The target is a bacterial type II toxin-antitoxin system mRNA interferase toxin of the RelE/StbE family.

Target sequence: MFQLYTTPTFERKLKTFLKRHPELKEEVKKKLNFLITNPFSSQLRVHKLSGKLRNEWALWLTYEYRILFLIESNKIFLTNIGSHDEIY

Starting nanobody, numbered sequentially rather than by an antibody scheme: EVQLVESGGGLVQPGGSLTLSCAASGFTFSRYSMAWYRQAPGKKRELVAFIMFVGWTLYMDSVKGRFTISRDNAKNSVYLQMNSLRAEDTAVYYCAARGPGSPNLSWGQGTLVTVSS

Predicted structure:
């Protein structure tokens, strides 16, 4: 079971994201529950990033939107949320 | 220095209720997320409920609808209302927070909840 870590920056991005996309509120909750239970579940469509984000992973919220996170040991750090262009 | 002090644990019958409290100090409480974790004997510590400083909540599936996390920023406190308790909820419950600049969570000493008939 994983410990969940956030930052004030991530939480403000999440709040702004959900104001823009209130219809995704339940999908975000669902995906975060899968993440803390099994971060590599096929339902998350997780992939490892490269370049300056090379130690981060992305999970799919939708075709357009991702949540980025780091995994270290039993810890999951939520780092970013947004569209492909906003994140990369 | 982050300090977290849990209270409210005890012995309760199945179907009963308890409210856990966690008093926090040593950081700007209103700017940080808070969580409850639990650890049953022989098991790994697991997330039970999470509350972001922006008010967003997250629950493990086994406690949804039965447990409610809340916070009171004026009292620097986070709460866990536990209803419809079951034997599998027996555990030591820990309050957790990530303080400023810390790479790890800070933990309270825990409060024991025993659910037995």
């Amino acid at each position: 079971m994983f410990q969940l870590y956030t930052t004030p920056t991530f939480e403000r991005k999440l709040k702004t994201f959900l104001k823009r996309h209130p219809e995704l509120k339940e999908e975000v909750k669902k995906k975060l529950n899968f993440l803390i239970t099994n971060p590599f579940s096929s339902q998350l469509r997780v992939h490892k990033l490269s370049g300056k984000l090379r130690n981060e992973w992305a999970l799919w919220l939708t075709y357009e939107y991702r949540i980025l996170f780091l995994i270290e040991s039993n810890k999951i750090f939520l780092t970013n949320i947004g569209s492909h262009d906003e994140i990369y | 220095e982050v300090q977290l002090v849990e209270s409210g644990g005890g012995l309760v019958q199945p179907g009963g209720s308890l409210t856990l409290s966690c008093a926090a100090s040593g950081f700007t409480f209103s700017r940080y997320s808070m969580a409850w974790y639990r650890q049953a004997p022989g098991k790994k510590r697991e997330l039970v409920a999470f509350i972001m400083f922006v008010g967003w909540t997250l629950y493990m599936d086994s406690v949804k609808g039965r447990f409610t996390i809340s916070r009171d920023n004026a009292k620097n406190s986070v709460y866990l209302q536990m209803n419809s308790l079951r034997a599998e909820d027996t555990a030591v419950y820990y309050c957790a927070a990530r303080g400023p600049g810390s790479p790890n969570l800070s933990w309270g000493q825990g409060t024991l909840v025993t659910v037995s008939s």

All the structures and binding effects described here are computed predictions, and none has been measured.

## Candidate 1: positions 56 and 58

Two mutations come together in the binder's CDR2, W to D at position 56 and L to S at position 58. W56 lies against target L18, V28 and K29, while L58 touches target L32. Predicted binding is far weaker than for the starting design, which remains the current lead. The model cannot place this candidate reliably. Losing so much nonpolar surface is a plausible cause, though the two effects cannot be separated.

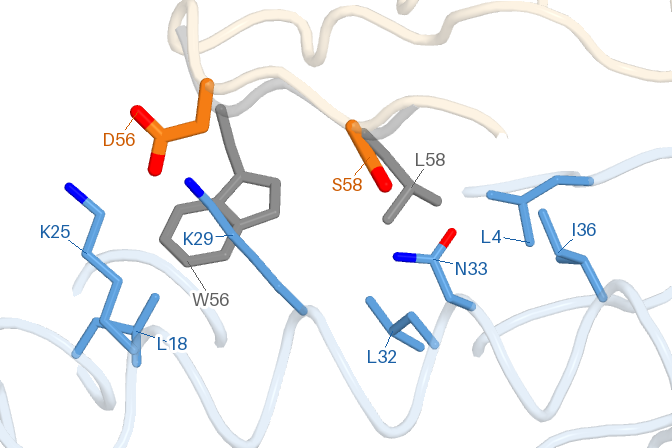
W to D at position 56 and L to S at position 58, overlaid on the earlier pose, with old side chains gray, new ones orange and target residues, including L18, K29 and L32, blue. Throughout, dashed lines are the polar contacts of just the one model drawn; the text follows the consensus of the predictions, so the two can differ.

## Candidate 2: positions 50 and 104

This candidate pairs F to W at position 50 with N to D at position 104. In CDR2, F50 rests on target L4 and T6, and in CDR3, N104 hydrogen bonds to target K75. The pair is predicted to diminish binding greatly, and no dependable complex emerges. Aspartate could in principle suit a lysine, so crowding by the larger ring is the likelier suspect, but neither mutation is tested alone.

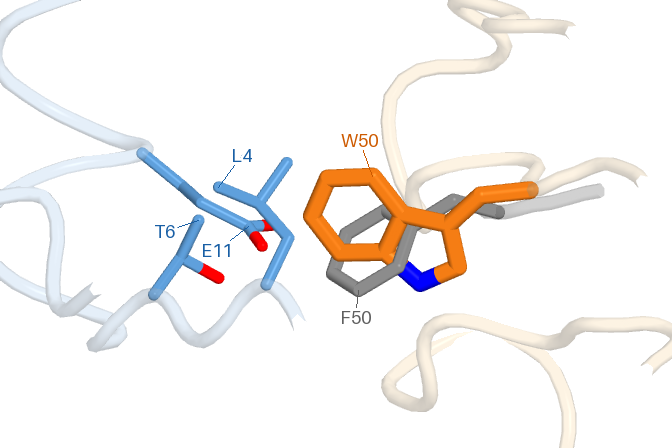
F to W at position 50, beside target L4, T6 and E11.

## Candidate 3: positions 31 and 32

In CDR1, the mutations are R to K at position 31 and Y to F at position 32. R31 sits near the similarly charged target R12, and Y32 has no consistent partner. Predicted affinity is essentially unchanged, so the current lead stays. Neither new residue holds a lasting contact with the target, which probably explains why these conservative swaps matter so little.

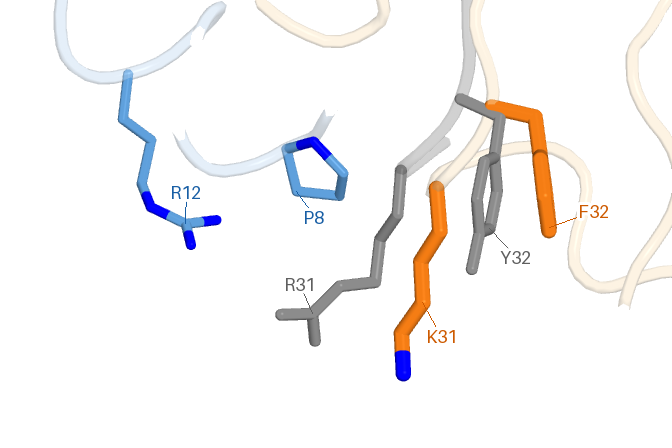
R to K at position 31 and Y to F at position 32, with target P8 and R12.

## Candidate 4: position 58

The single mutation is L to Q at position 58, where the leucine meets target L32. The candidate is far inferior by the score, and its placement is too uncertain to read contacts from. Leucine against leucine buries nonpolar surface on a target helix, and a polar amide is presumably a poor substitute. Losing L58 could therefore be enough to account for candidate 1.

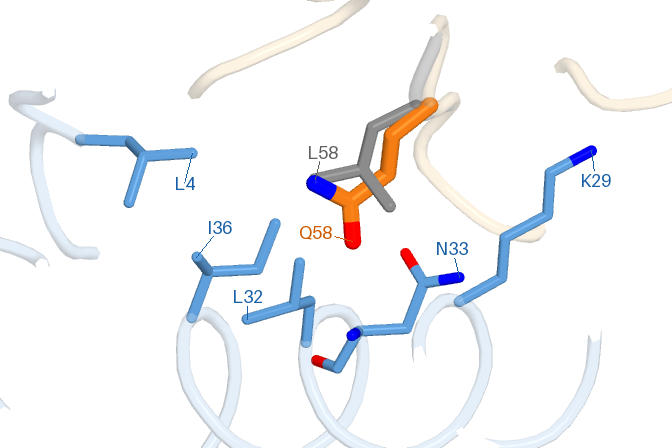
L to Q at position 58, overlaid on the earlier pose near target K29, L32 and N33.

## Candidate 5: positions 53 and 105

Here F to E at position 53 accompanies L to W at position 105. F53 touches target P8 and E11, with a backbone hydrogen bond to E11. L105 lies along target Q3 and Y5, its backbone bonded to Y5. Predicted affinity is much lower, and the model finds no convincing arrangement. The glutamate may be repelled by target E11, the tryptophan may be too large, or both.

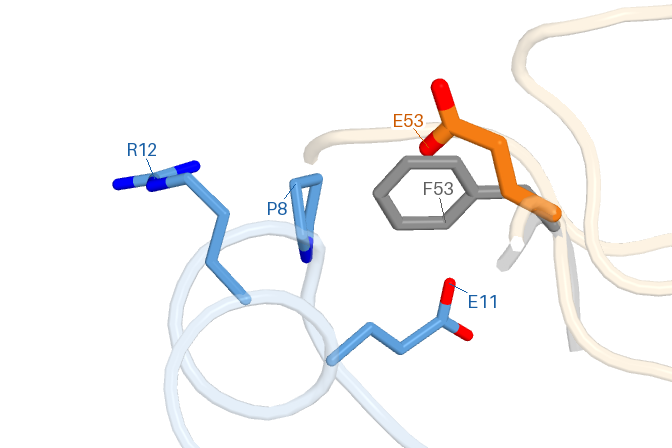
F to E at position 53, with target P8, E11 and R12.

## Candidate 6: position 56

The mutation W to Q at position 56 replaces the ring that covers target L18, V28 and K29. Predicted binding is about the same, and the current lead keeps its tryptophan. Q56 settles against target L14 and L18, so a large aromatic seems dispensable here. This again points toward position 58 in candidate 1, although a charged aspartate at 56 could carry its own cost.

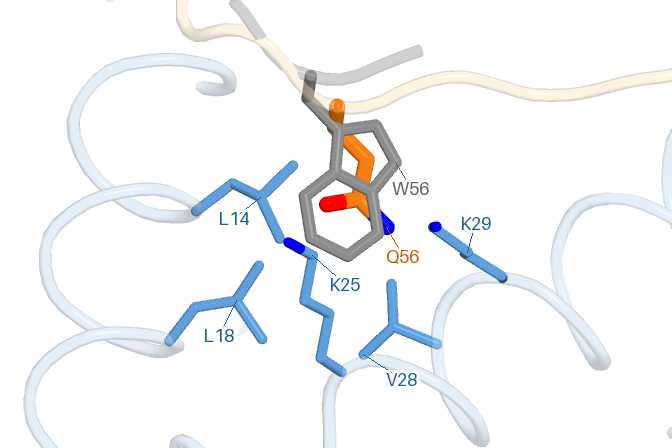
W to Q at position 56, among target L14, L18, V28 and K29.

## Candidate 7: position 50

Next is F to K at position 50, whose ring sits over target L4 and T6. This is predicted to diminish binding sharply. With no trustworthy complex to inspect, the reason is an inference: the site probably needs a nonpolar group that fits closely, and burying a lysine's charge would be expensive.

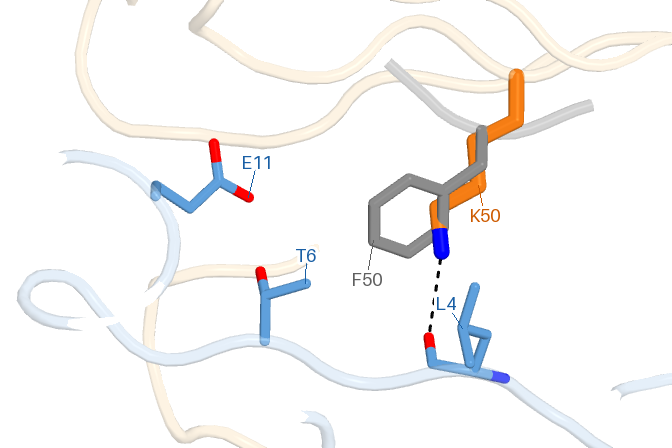
F to K at position 50, near target L4, T6 and E11.

## Candidate 8: positions 52 and 53

Two CDR2 neighbours change, M to F at position 52 and F to S at position 53. M52 contacts target E11 and L14, and F53 contacts target P8 and E11. Predicted binding is stronger, and this becomes the current lead.

F52 keeps the methionine's partners and also reaches target T6, L32 and L78. S53 retains the backbone hydrogen bond to E11 and adds one from its hydroxyl, while binder V54 loses touch with E11. Either the broader packing or the new polar bond could be responsible.

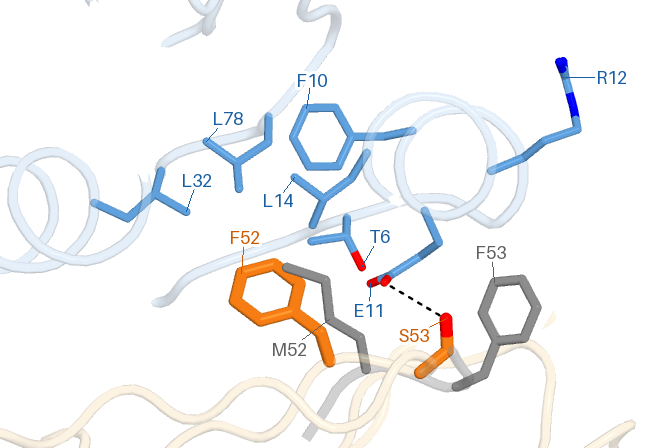
M to F at position 52 and F to S at position 53, with target T6, E11, L14, L32 and L78.

## Candidate 9: position 32

The mutation is Y to S at position 32, where the tyrosine, in the current lead, leans on target P8. Predicted affinity is higher, and S32 is carried forward. The serine itself has no stable target contact, but binder F52 now touches target F10, and the backbones of binder Y59 and P103 hydrogen bond to target N33 and K75, respectively. The benefit looks indirect, perhaps because removing the ring lets the binder seat more closely.

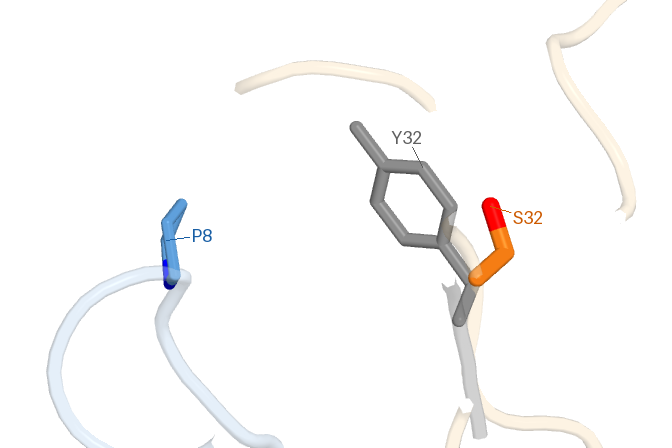
Y to S at position 32, next to target P8.

## Candidate 10: position 58

This candidate has L to T at position 58, where the leucine now rests against target K29 and L32. Predicted binding is much weaker. T58 instead hydrogen bonds to target N33 and touches I36. The backbone bonds from binder Y59 and P103 disappear, as does the contact of binder M60 with target M1. A new hydrogen bond apparently cannot repay the loss of leucine's fit against the helix.

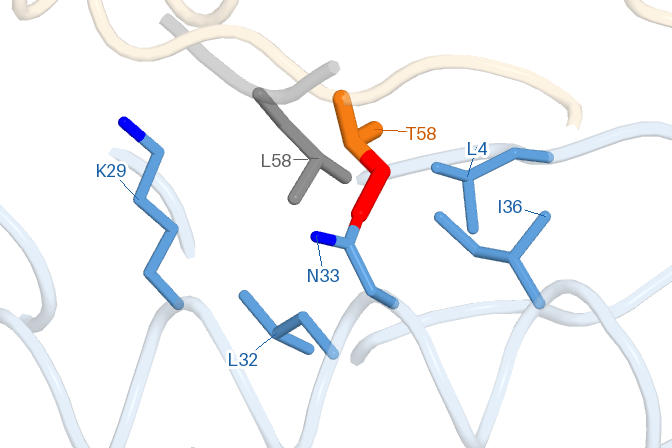
L to T at position 58, facing target K29, L32, N33 and I36.

## Candidate 11: position 52

With F to I at position 52, the ring contacting target T6, F10, E11, L14 and L78 is exchanged for a branched chain. The result is far inferior to the current lead by the score. I52 touches only E11, and binder M60 and R98 lose target M1 and F77, respectively. Hydrophobicity alone seems insufficient, since isoleucine branches near the backbone and probably lacks the reach of phenylalanine or methionine.

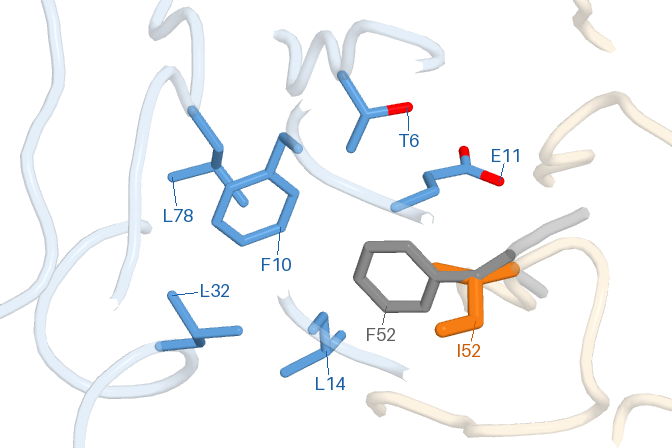
F to I at position 52, with target F10, E11, L14 and L78.

## Candidate 12: positions 58 and 98

The mutations are L to Y at position 58 and R to L at position 98. L58 meets target K29 and L32, while R98, in CDR3, lies against target Y5 and F77 and hydrogen bonds to the T6 backbone. Predicted affinity is far lower, with no reliable binding geometry. Tyrosine may be too bulky, and leucine cannot supply arginine's hydrogen bond, but their shares of the loss are unknown.

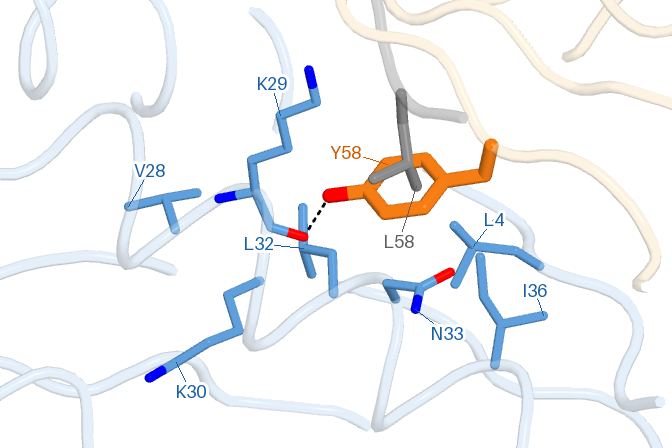
L to Y at position 58, alongside target K29, L32, N33 and I36.

## Candidate 13: position 105

Now L to W at position 105 is made alone, at the residue that touches target Q3 and Y5 and bonds to Y5 through its backbone. It is predicted to diminish binding severely, and the model settles on no clear complex. The indole probably cannot fit beside this target strand, which could also explain candidate 5 without any penalty from its glutamate.

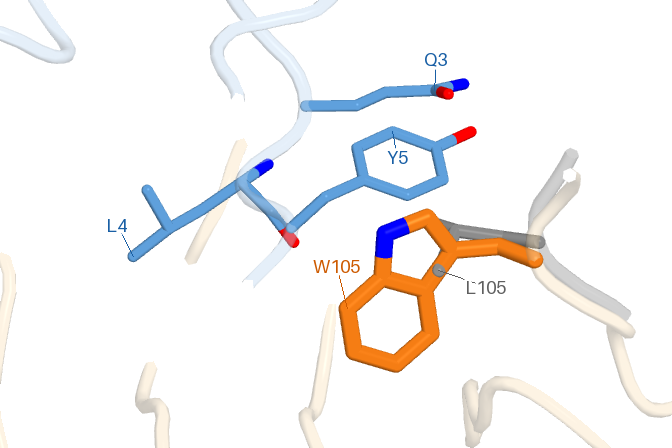
L to W at position 105, overlaid on the earlier pose by target Q3, L4 and Y5.

## Candidate 14: positions 52 and 59

This candidate combines F to M at position 52, restoring the starting residue, with Y to M at position 59. F52 contacts target T6, F10, E11, L14 and L78, and the Y59 backbone bonds to target N33. The pair is predicted to boost binding and gives a new current lead.

M52 covers F10, E11 and L14, and M59 keeps the backbone bond. In the framework, M60 trades target M1 for N33 and I36, and the D61 backbone gains a bond to N33, while binder R98 loses target F77. Closer engagement around N33 may outweigh the smaller footprint at 52, though neither mutation can be credited alone.

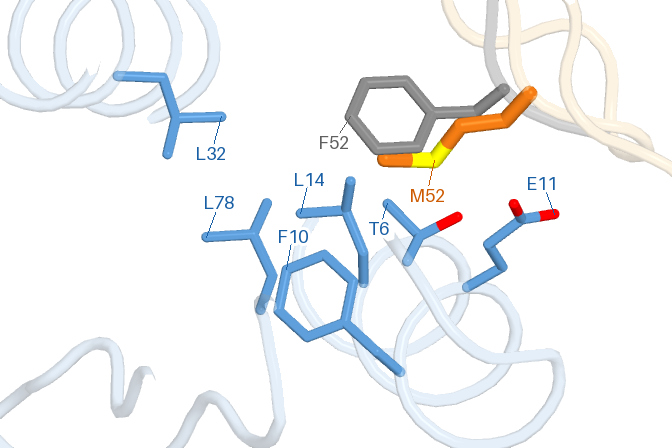
F to M at position 52, with target T6, F10, E11, L14 and L78.

## Candidate 15: position 105

The mutation is L to T at position 105, where the leucine still lies along target Q3 and Y5. The candidate is roughly level by the score and is not carried forward. T105 makes no persistent contact, and the S53 backbone bond to target E11 and the N104 bond to target K75 are lost. Binder R98 may compensate, as it now hydrogen bonds to target Q3, touches L4 and pairs backbone to backbone with T6.

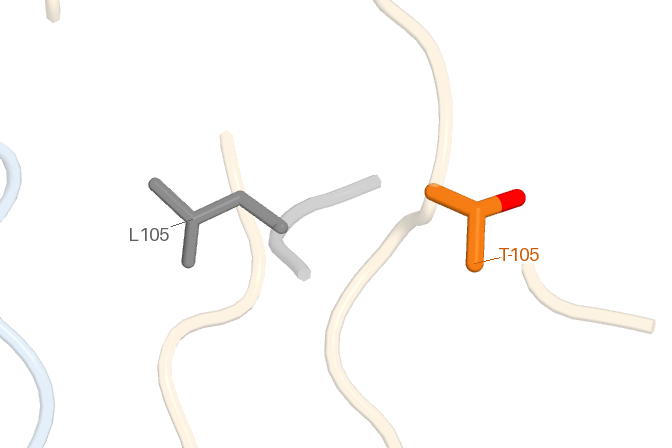
L to T at position 105, with the old binder superposed on the new pose and no target residue near enough to draw.

## Candidate 16: position 58

Here L to N at position 58 puts an amide in place of the side chain touching target K29 and L32. Predicted binding is far weaker. The binder shifts, leaving N58 against target I36. Binder Y37 loses target Q3 and L4, and E46 loses target M1, while L47 meets target Q3 and R31 approaches target P8 and the like-charged R12. Asparagine is close to leucine in size, so polarity is the likely problem.

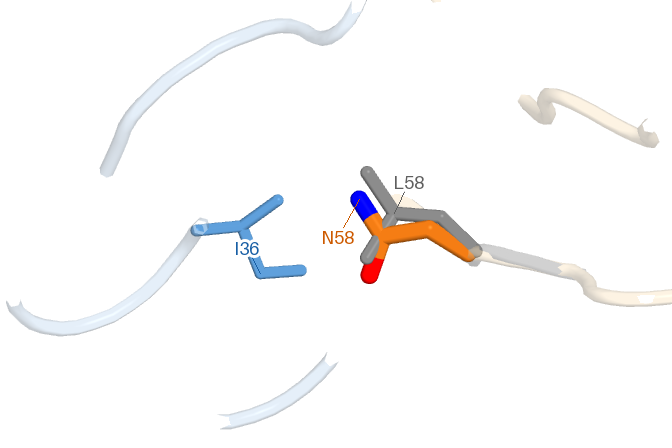
L to N at position 58 near target I36, with the old binder superposed on the new pose.

## What the predictions favor

The best design overall is candidate 14, with a confidently modelled interface and much stronger predicted binding than the start. It carries Y to S at position 32, F to S at position 53 and Y to M at position 59.

Final sequence: EVQLVESGGGLVQPGGSLTLSCAASGFTFSRSSMAWYRQAPGKKRELVAFIMSVGWTLMMDSVKGRFTISRDNAKNSVYLQMNSLRAEDTAVYYCAARGPGSPNLSWGQGTLVTVSS

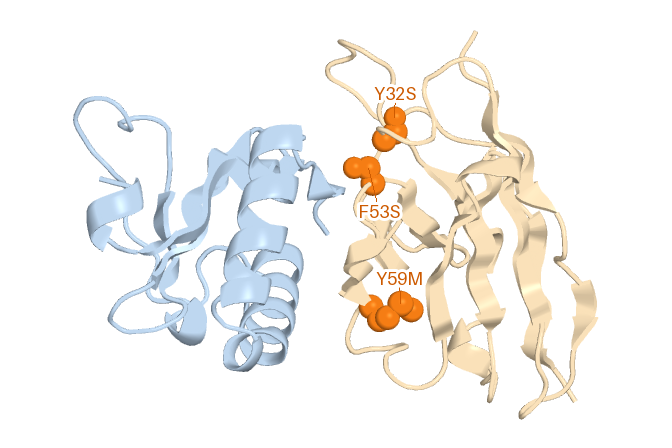
The final complex, with the target pale blue, the binder pale orange and side chains that differ from the start as orange spheres.

The predictions favor a closely fitted nonpolar core in CDR2. That means leucine at 58 against target K29 and L32, phenylalanine at 50 over target L4 and T6, and methionine or phenylalanine at 52 reaching target F10, E11 and L14. Around this core they favor a small residue at 32 and, on the evidence of paired mutations only, serine at 53 bonding to target E11 and methionine at 59.

The best model also holds target N33 through the binder backbone at 59 and 61, target K75 through P103 and N104, and the target strand from Q3 to Y5 through Y37, L47, R98 and L105. There is some latitude, since glutamine at 56 and threonine at 105 leave predicted binding about the same. The predictions argue most clearly against a polar residue at 58, lysine at 50, isoleucine at 52 and tryptophan at 105.